Side-chain replacements in a minibinder against tagatose-bisphosphate aldolase

The target was tagatose-bisphosphate aldolase from the Terrabacteria group, possibly a single domain of it.

Target sequence: MAEDLPFFLELVSYDASGLDVKGADYAKAKPHKVNEMMKEFSAEKYHVDVLKVEVPVNMTFVEGYSDGEVVYSQDEAAKYFVEQSQASHLPFIFLSAGVSAELFRDTLRFAKEAGSTFNGVLCGRATWADGVPVFVQDGEQAAIEWLQTQGKQNIDELNEVLKTTATPIK

Starting binder sequence: EEEVPAEIAESFEYDGNTYYIVQDIKNNVYFFRMDKDGNVIFLGATIDSSDLEITAEFYYDEDGELRVRVRRRRR

Folding the sequences together gives this model.
């Protein structure tokens, strides 16, 4: 009965040669890998309605965001966000990729200022992961209360950022 | 009154129950418990659910992947 549900396709980059996907060497390759997958799976033969994709750079290696090694200047990172937006005619939403909620929100602001046309996010672990230790240590009711307070706050903060950063799907 | 597109973000077992963290496309998070008899109990969410009935059905698709349907209905 629900044959008209949108087709969301998740694309996650990897390195066949075994580079650590969280490392600086992978960060150098990441924009190309992300954008090539987006270009390929935007072809009409795949019938995708929305792409779920990674942020095209590793923000922890961007000038001003890194605590150590810098792989990208801010201008380079901004260029990669624009190139990602131009890689596909389809709506696309970002995966959070395991960064902190604060870094992810800063990433969305950076993407918007860079000129990215991303349409939304799917922010999994950043919103709820801190509730798991609460469950383990203090039990089910404490986890529910955490979700309804701190978890809700995490979502509200994300949604406030999205109001000014995400491009509405046409 | 509505079905919300959602995905299982995490599951874990504790004290004979399976717990599911479920996230919908608007990034709302839902917490469910499934007991050993397969009953699914809604525990809480990041939205105000005081005047909502929230339910979930967990099922295996044709590829054997566990999936979820979330429904929300005003009381």
């Amino acid at each position: 009965m629900a044959e008209d549900l949108p087709f969301f396709l998740e694309l996650v980059s990897y390195d066949a040669s075994g580079l650590d996907v969280k490392g600086a060497d992978y960060a150098k390759a990441k924009p190309h890998k992300v954008n090539e997958m987006m270009k390929e799976f935007s072809a009409e033969k795949y019938h995708v309605d929305v792409l779920k994709v990674e942020v095209p750079v590793n923000m922890t290696f961007v000038e001003g965001y890194s605590d150590g090694e810098v792989v990208y200047s801010q201008d380079e990172a901004a260029k990669y966000f624009v190139e990602q937006s131009q890689a596909s005619h389809l709506p696309f939403i970002f995966l959070s990729a395991g960064v902190s909620a604060e870094l992810f929100r800063d990433t969305l602001r950076f993407a918007k200022e860079a000129g990215s046309t991303f349409n939304g996010v799917l922010c999994g672990r950043a919103t709820w992961a801190d509730g798991v230790p609460v469950f383990v240590q203090d039990g089910e009711q404490a986890a529910i209360e955490w979700l309804q307070t701190q978890g809700k706050q995490n979502i509200d903060e994300l949604n406030e950022v999205l109001k000014t950063t995400a491009t509405p799907i046409k | 009154e509505e079905e919300v597109p959602a995905e299982i973000a995490e599951s874990f077992e504790y004290d004979g129950n399976t717990y599911y963290i479920v996230q919908d496309i608007k990034n709302n998070v839902y917490f469910f418990r499934m007991d050993k008899d397969g009953n699914v109990i809604f525990l809480g969410a990041t939205i105000d659910s005081s005047d909502l009935e929230i339910t979930a059905e967990f099922y295996y698709d044709e590829d054997g992947e566990l999936r979820v349907r979330v429904r929300r209905r005003r009381r």

All structures and changes in binding described here were computed from predicted interfaces, and none was measured.

The first mutant, Asn28→Gln + Ser50→Asp, was predicted to boost binding over the starting design. Neither original residue had a steady contact with the target. In the binder's fourth strand, the longer Gln28 just reached target Ile155 and Asn159, while Asp50, in a loop, still had no lasting partner. Elsewhere, binder Gln23 left target Leu122 and the backbone of Gly124 and formed a hydrogen bond with Thr127. The gain may reflect this rearrangement, but it could not be assigned to either replacement alone. Both were carried forward in the running best.

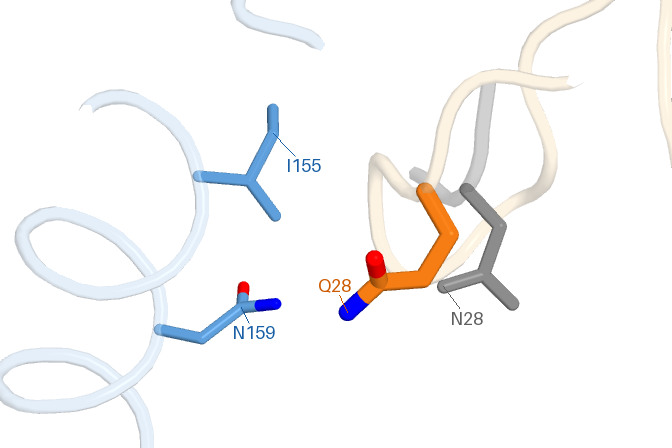
Asn28→Gln, with the old side chain in gray, the new one in orange, and target Ile155 and Asn159 in blue. Throughout, dashed lines are the polar contacts of just the one model drawn; some don't hold up in repeat predictions, and the text doesn't count them.

Val29→Tyr, also in the fourth strand, was predicted to diminish binding. Valine had rested against target Trp128 and Leu147. Tyrosine kept Trp128, lost Leu147, pressed against Thr127 and Ile155, and hydrogen-bonded to Thr127 and the backbone of Cys123. Meanwhile, binder Gln23 lost its own bond to target Thr127 and returned to Leu122. The large ring probably competed with its neighbor for the site, a reminder that new hydrogen bonds can come at the expense of existing ones. Val29 stayed.

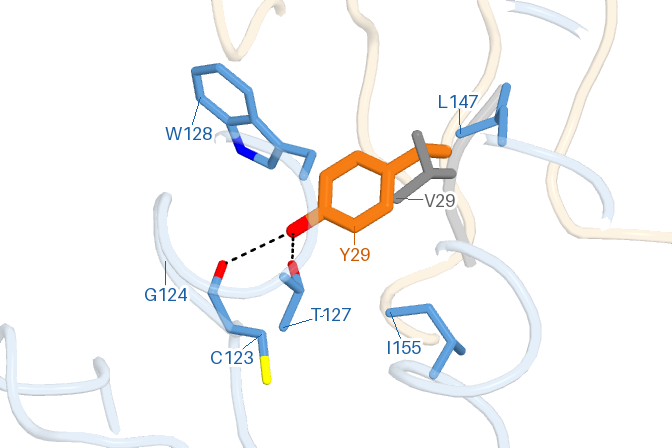
Val29→Tyr among target Cys123, Gly124, Thr127, Trp128, Leu147 and Ile155.

With Glu10→Phe + Ile21→Leu, predicted binding was about the same as for the running best. In the second strand, binder Glu10 had formed a salt bridge with target Arg125 and leaned on Trp128. Phenylalanine gave up the bridge, kept Trp128 and added Val132. In the third strand, Leu21 met target Trp128 as isoleucine had, although binder Val29 lost touch with that ring. The gains and losses may have canceled, or each may have been minor. Neither replacement was kept.

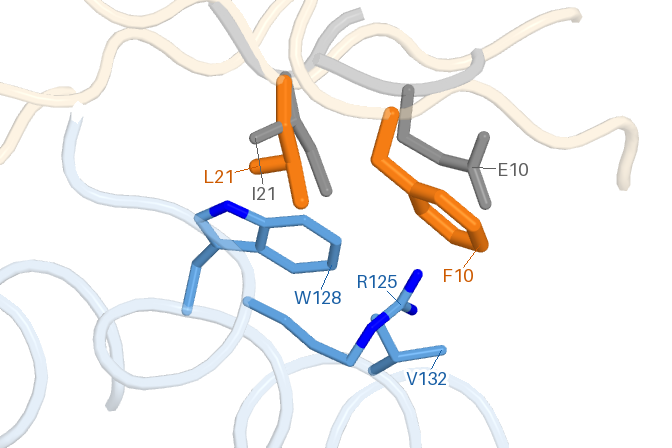
Glu10→Phe + Ile21→Leu beside target Arg125, Trp128 and Val132.

Glu7→Arg left predicted binding essentially unchanged. This second-strand glutamate had paired with target Lys52 in the starting design, but had no steady partner in the running best. Arginine only grazed target Leu122 and Gly124, and the salt bridge from binder Glu10 to target Arg125 disappeared. Reversing the charge apparently cost little while position 7 was disengaged. The glutamate was retained.

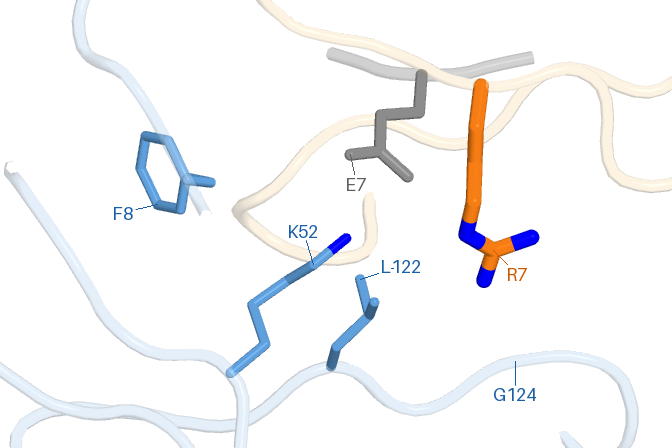
Glu7→Arg with target Phe8, Lys52, Leu122 and Gly124.

The next mutant, Ala9→Met + Tyr59→Leu, made no appreciable difference to computed binding. Methionine lay against target Trp128, as the much smaller alanine had from the same spot in the second strand. Position 59, in the sixth strand, had no persistent target contact before or after. Binder Asn27 and Val29 gained contact with target Ile155, and Asn27 also hydrogen-bonded to target Asn159. The contacts did not explain why these additions brought no benefit, and the pair was set aside.

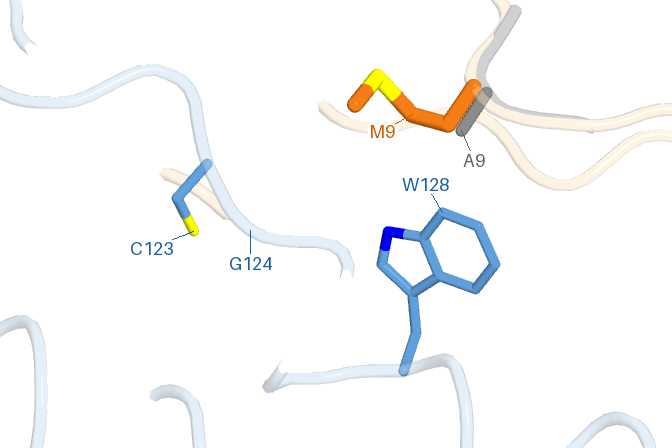
Ala9→Met near target Cys123, Gly124 and Trp128.

Glu10→Gln was predicted neither to boost nor to diminish binding. Glutamine is close to glutamate in size but carries no charge, so it preserved the packing against target Trp128 while dropping the salt bridge to Arg125. Together with the earlier phenylalanine, this suggested that the bridge contributed little. That is common for charge pairs at a protein surface, where water competes for both partners. The running best kept Glu10.

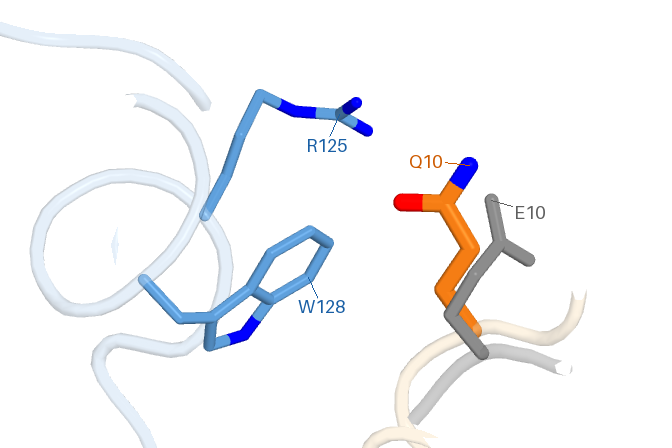
Glu10→Gln alongside target Arg125 and Trp128.

Leu43→Tyr was predicted to diminish binding sharply. From the binder's fifth strand, leucine had fitted against Glu140 and Ile144 on a target helix. With tyrosine, the binder could not be placed on the target with confidence, so there were no new contacts to interpret. One plausible reading is that a space suited to leucine could not accept a longer, rigid ring with a polar tip. The mutant was discarded.

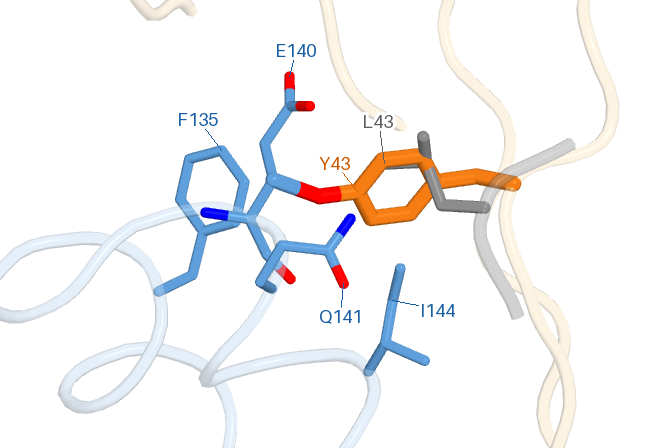
Leu43→Tyr with target Phe135, Glu140, Gln141 and Ile144.

For Glu7→Ile + Arg33→Ile, predicted binding was greatly diminished. Binder Glu7 had lacked a steady partner, whereas Arg33, in the fourth strand, had made a salt bridge with target Glu140 that isoleucine cannot form. No reliable bound arrangement emerged for the mutant. Because position 7 had already tolerated arginine, the loss of Arg33 was the likelier cause, though neither isoleucine was tested alone. Both original residues stayed.

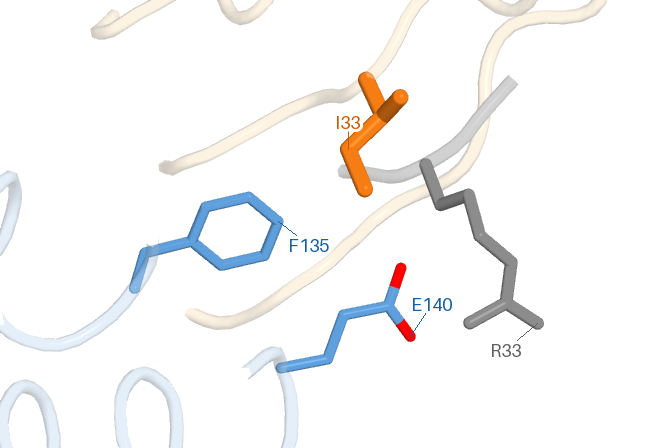
Arg33→Ile with target Phe135 and Glu140.

Ile25→Met + Lys26→Arg, at adjacent positions in a binder loop, left modelled binding about where it was. Isoleucine had no consistent contact in the running best, and the longer, flexible methionine reached target Phe8. Lysine had only brushed target Asn159, while Arg26 hydrogen-bonded to it through the binder's backbone, an interaction that does not call for an arginine side chain. These contacts seemed to add little, and the replacements were not adopted.

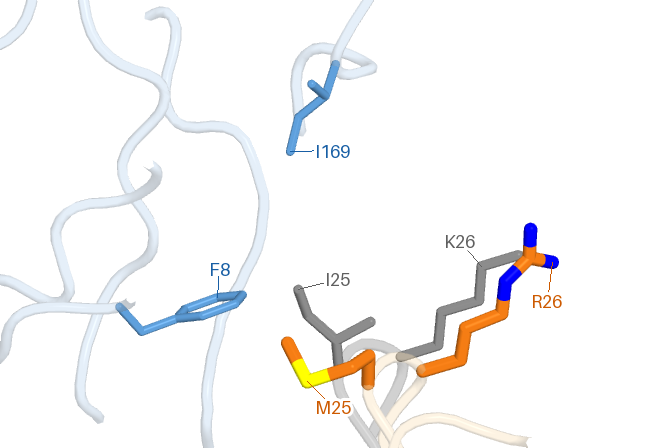
Ile25→Met + Lys26→Arg with target Phe8 and Ile169.

Pro5→Tyr was predicted to boost binding. The proline, in a loop near the binder's amino terminus, had made no steady contact. Tyrosine settled against target Pro6 and Phe8, and binder Val29 also gained contact with target Ile155. An aromatic ring offers a broad face that suits the rings of both proline and phenylalanine, so the improvement probably came from covering this nonpolar patch. Tyr5 joined Gln28 and Asp50 in the running best.

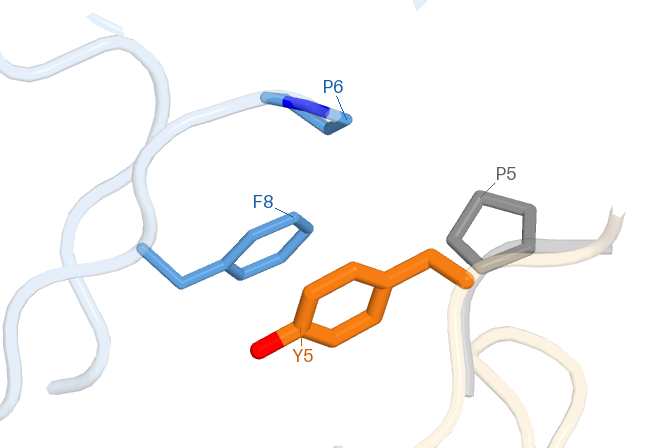
Pro5→Tyr beside target Pro6 and Phe8.

Phe12→Tyr + Tyr19→Phe came out level with the new running best in predicted binding. Both positions, in the second and third strands respectively, continued to touch target Phe135. Tyr12 also reached target Val136, while Phe19, lacking the hydroxyl, lost the hydrogen bond and packing that tyrosine had made with target Glu140. Binder Phe31 shifted from target Phe135 and Ile144 to Ala143 and Leu147. The hydrogen bond therefore looked dispensable, unless the other changes made up for it. The pair was not kept.

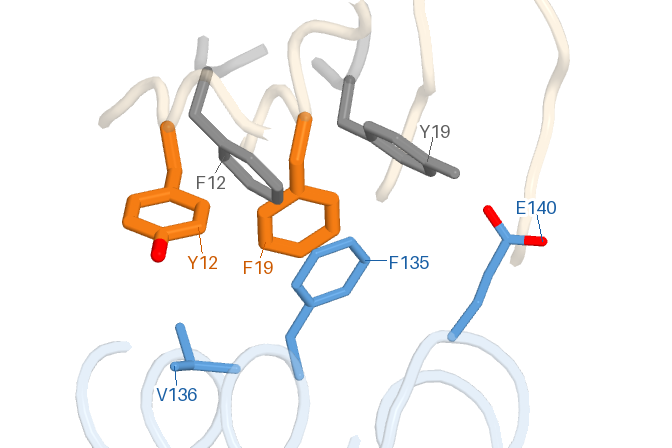
Phe12→Tyr + Tyr19→Phe around target Phe135, Val136 and Glu140.

Ser11→Ala had no clear effect on computed binding. Neither residue engaged the target, although the flanking binder residues Glu10 and Phe12 did. Side chains alternate between the two faces of a strand, so position 11 probably pointed away from the interface. Serine remained.

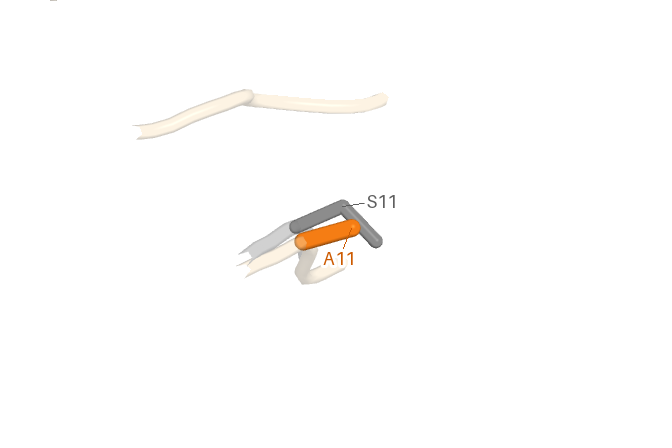
Ser11→Ala, with no target residue near enough to be drawn.

Thr46→Asp was predicted to diminish binding by a large margin. From a binder loop, threonine had nestled against Leu147, Gly151, Lys152 and Ile155 on the target's helical surface. Aspartate held on to only Leu147 and Ile155. Although binder Phe31 gained some packing, Tyr14 lost target Phe135, Lys26 lost its backbone bond to target Asn159, and Val29 lost target Ile155. Stripping water from a carboxylate to set it on a largely nonpolar surface is costly, which may have unsettled the wider interface, and target Lys152 supplied no compensating salt bridge. Thr46 was retained.

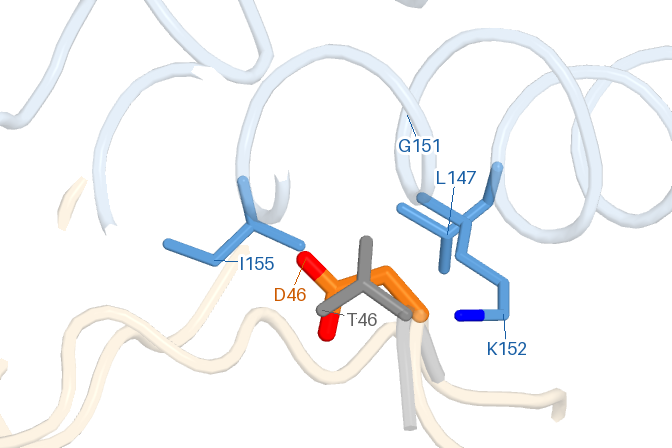
Thr46→Asp with target Leu147, Gly151, Lys152 and Ile155.

The mutant Tyr5→Leu + Arg33→Tyr showed strongly diminished binding in the prediction. Binder Leu5 still touched target Pro6 but no longer Phe8, and Tyr33 found nothing to replace the salt bridge with target Glu140. Binder Tyr19 also stopped packing against Glu140, Val29 lost target Ile155, and Phe31 exchanged target Phe135 for Leu147. Both mutants lacking Arg33 had now fared badly, which pointed to its salt bridge, but removing the useful ring at position 5 could have contributed here. The running best was unchanged.

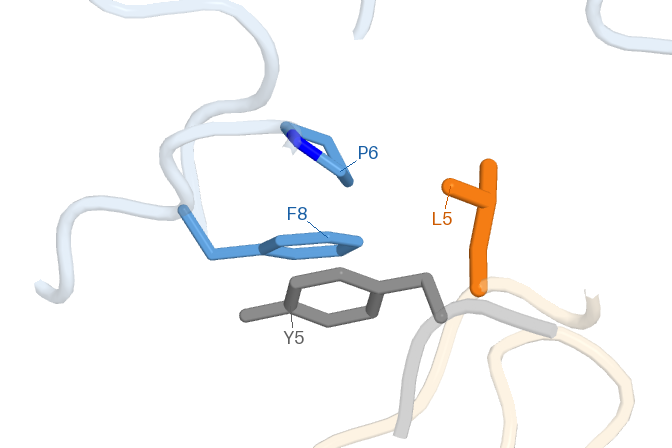
Tyr5→Leu beside target Pro6 and Phe8.

After Phe31→Met, predicted binding held roughly steady. The fourth-strand phenylalanine had lain against target Phe135 and Ile144, whereas methionine made only glancing contact with Ala143 and Leu147. Binder Val29 also lost target Ile155. Since the lighter packing carried no evident penalty, this position seemed not to require an aromatic ring, at least when the substitute was nonpolar. Phe31 stayed.

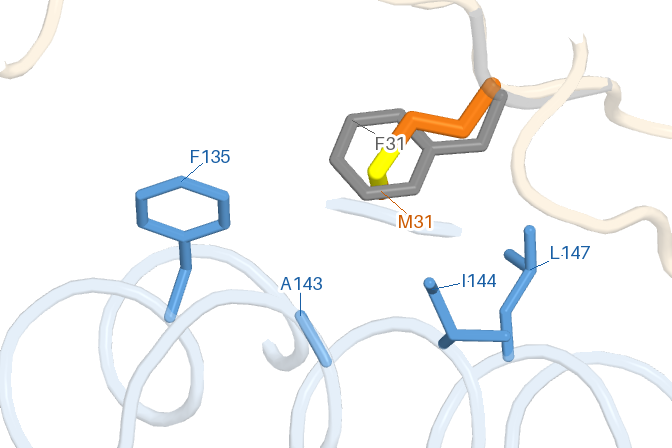
Phe31→Met among target Phe135, Ala143, Ile144 and Leu147.

Glu3→Leu + Tyr19→Trp was predicted to boost binding. In the first strand, binder Leu3 met target Leu5 as glutamate had, now matching one nonpolar side chain with another. Trp19 kept target Phe135 and reached Ala143, giving up tyrosine's packing and hydrogen bond with Glu140. Binder Phe31 moved from target Phe135 and Ile144 to Ala143 and Leu147, but the same shift had brought no gain in the mutant containing Phe19. Better nonpolar matching by the leucine, the larger tryptophan ring or both was a likelier explanation. Both replacements entered the running best.

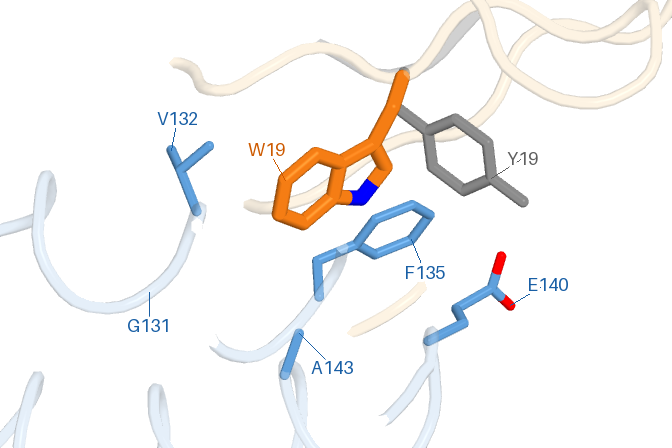
Tyr19→Trp with target Gly131, Val132, Phe135, Glu140 and Ala143.

Glu7→Tyr diminished predicted binding. In this running best, binder Glu7 again formed a salt bridge with target Lys52 and touched Leu122, despite lying near the like charge of target Glu10. Tyrosine kept only Leu122. Binder Phe12 and Trp19 turned toward target Val132, losing Phe135 and Ala143 respectively, and binder Glu10 regained its bridge to target Arg125. Losing the Lys52 pairing may explain the decline, since the harmless arginine had been tried when that pairing was absent. The value of a residue can thus depend on the design around it. Glu7 was kept.

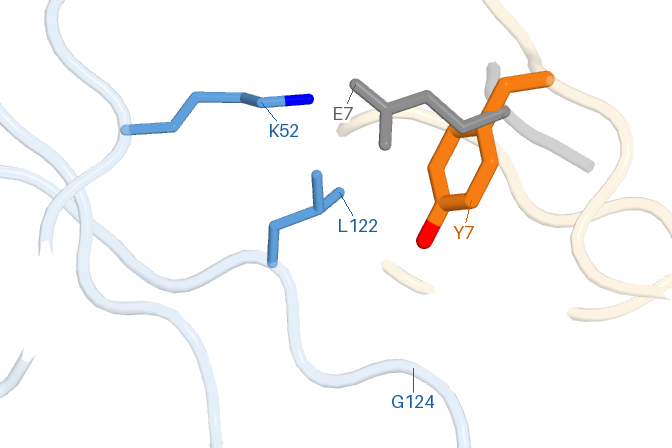
Glu7→Tyr near target Lys52, Leu122 and Gly124.

The best design overall carried Glu3→Leu + Pro5→Tyr + Tyr19→Trp + Asn28→Gln + Ser50→Asp. Together these were predicted to boost binding greatly over the start, and the interface was modelled with confidence.

Final binder sequence: EELVYAEIAESFEYDGNTWYIVQDIKNQVYFFRMDKDGNVIFLGATIDSDDLEITAEFYYDEDGELRVRVRRRRR

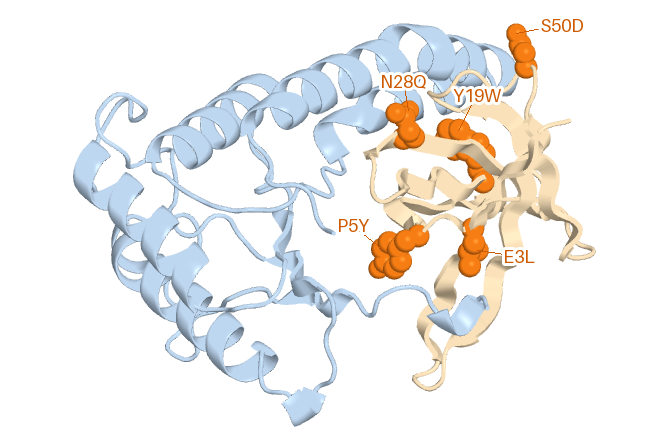
The whole final complex, with the target in pale blue, the binder in pale orange, and side chains that differ from the start as orange spheres.

For this target, the predictions favored a broad, mostly nonpolar binder face. Binder Ala9, Glu10, Ile21 and Val29 surrounded target Trp128, while aromatic residues at binder positions 12, 14 and 19 covered target Phe135. Tyrosine at binder position 5, against the target's patch around Phe8, was the one improvement isolated by a single replacement. Binder Leu3 with Trp19, and Gln28 with Asp50, were favored as pairs. Among polar contacts, the results supported keeping binder Arg33 opposite target Glu140, though it was never replaced alone, and binder Glu7 where it paired with target Lys52. Binder Gln23 and Asn27 hydrogen-bonded to the target backbone but were not varied.

The predictions also favored compact, uncharged side chains at binder Val29, Leu43 and Thr46, arguing against tyrosine at the first two and aspartate at the third. Binder positions 9, 10, 11, 12, 21, 25, 26, 31 and 59 accepted the replacements tried without improving, so an added contact was not enough by itself to boost predicted binding.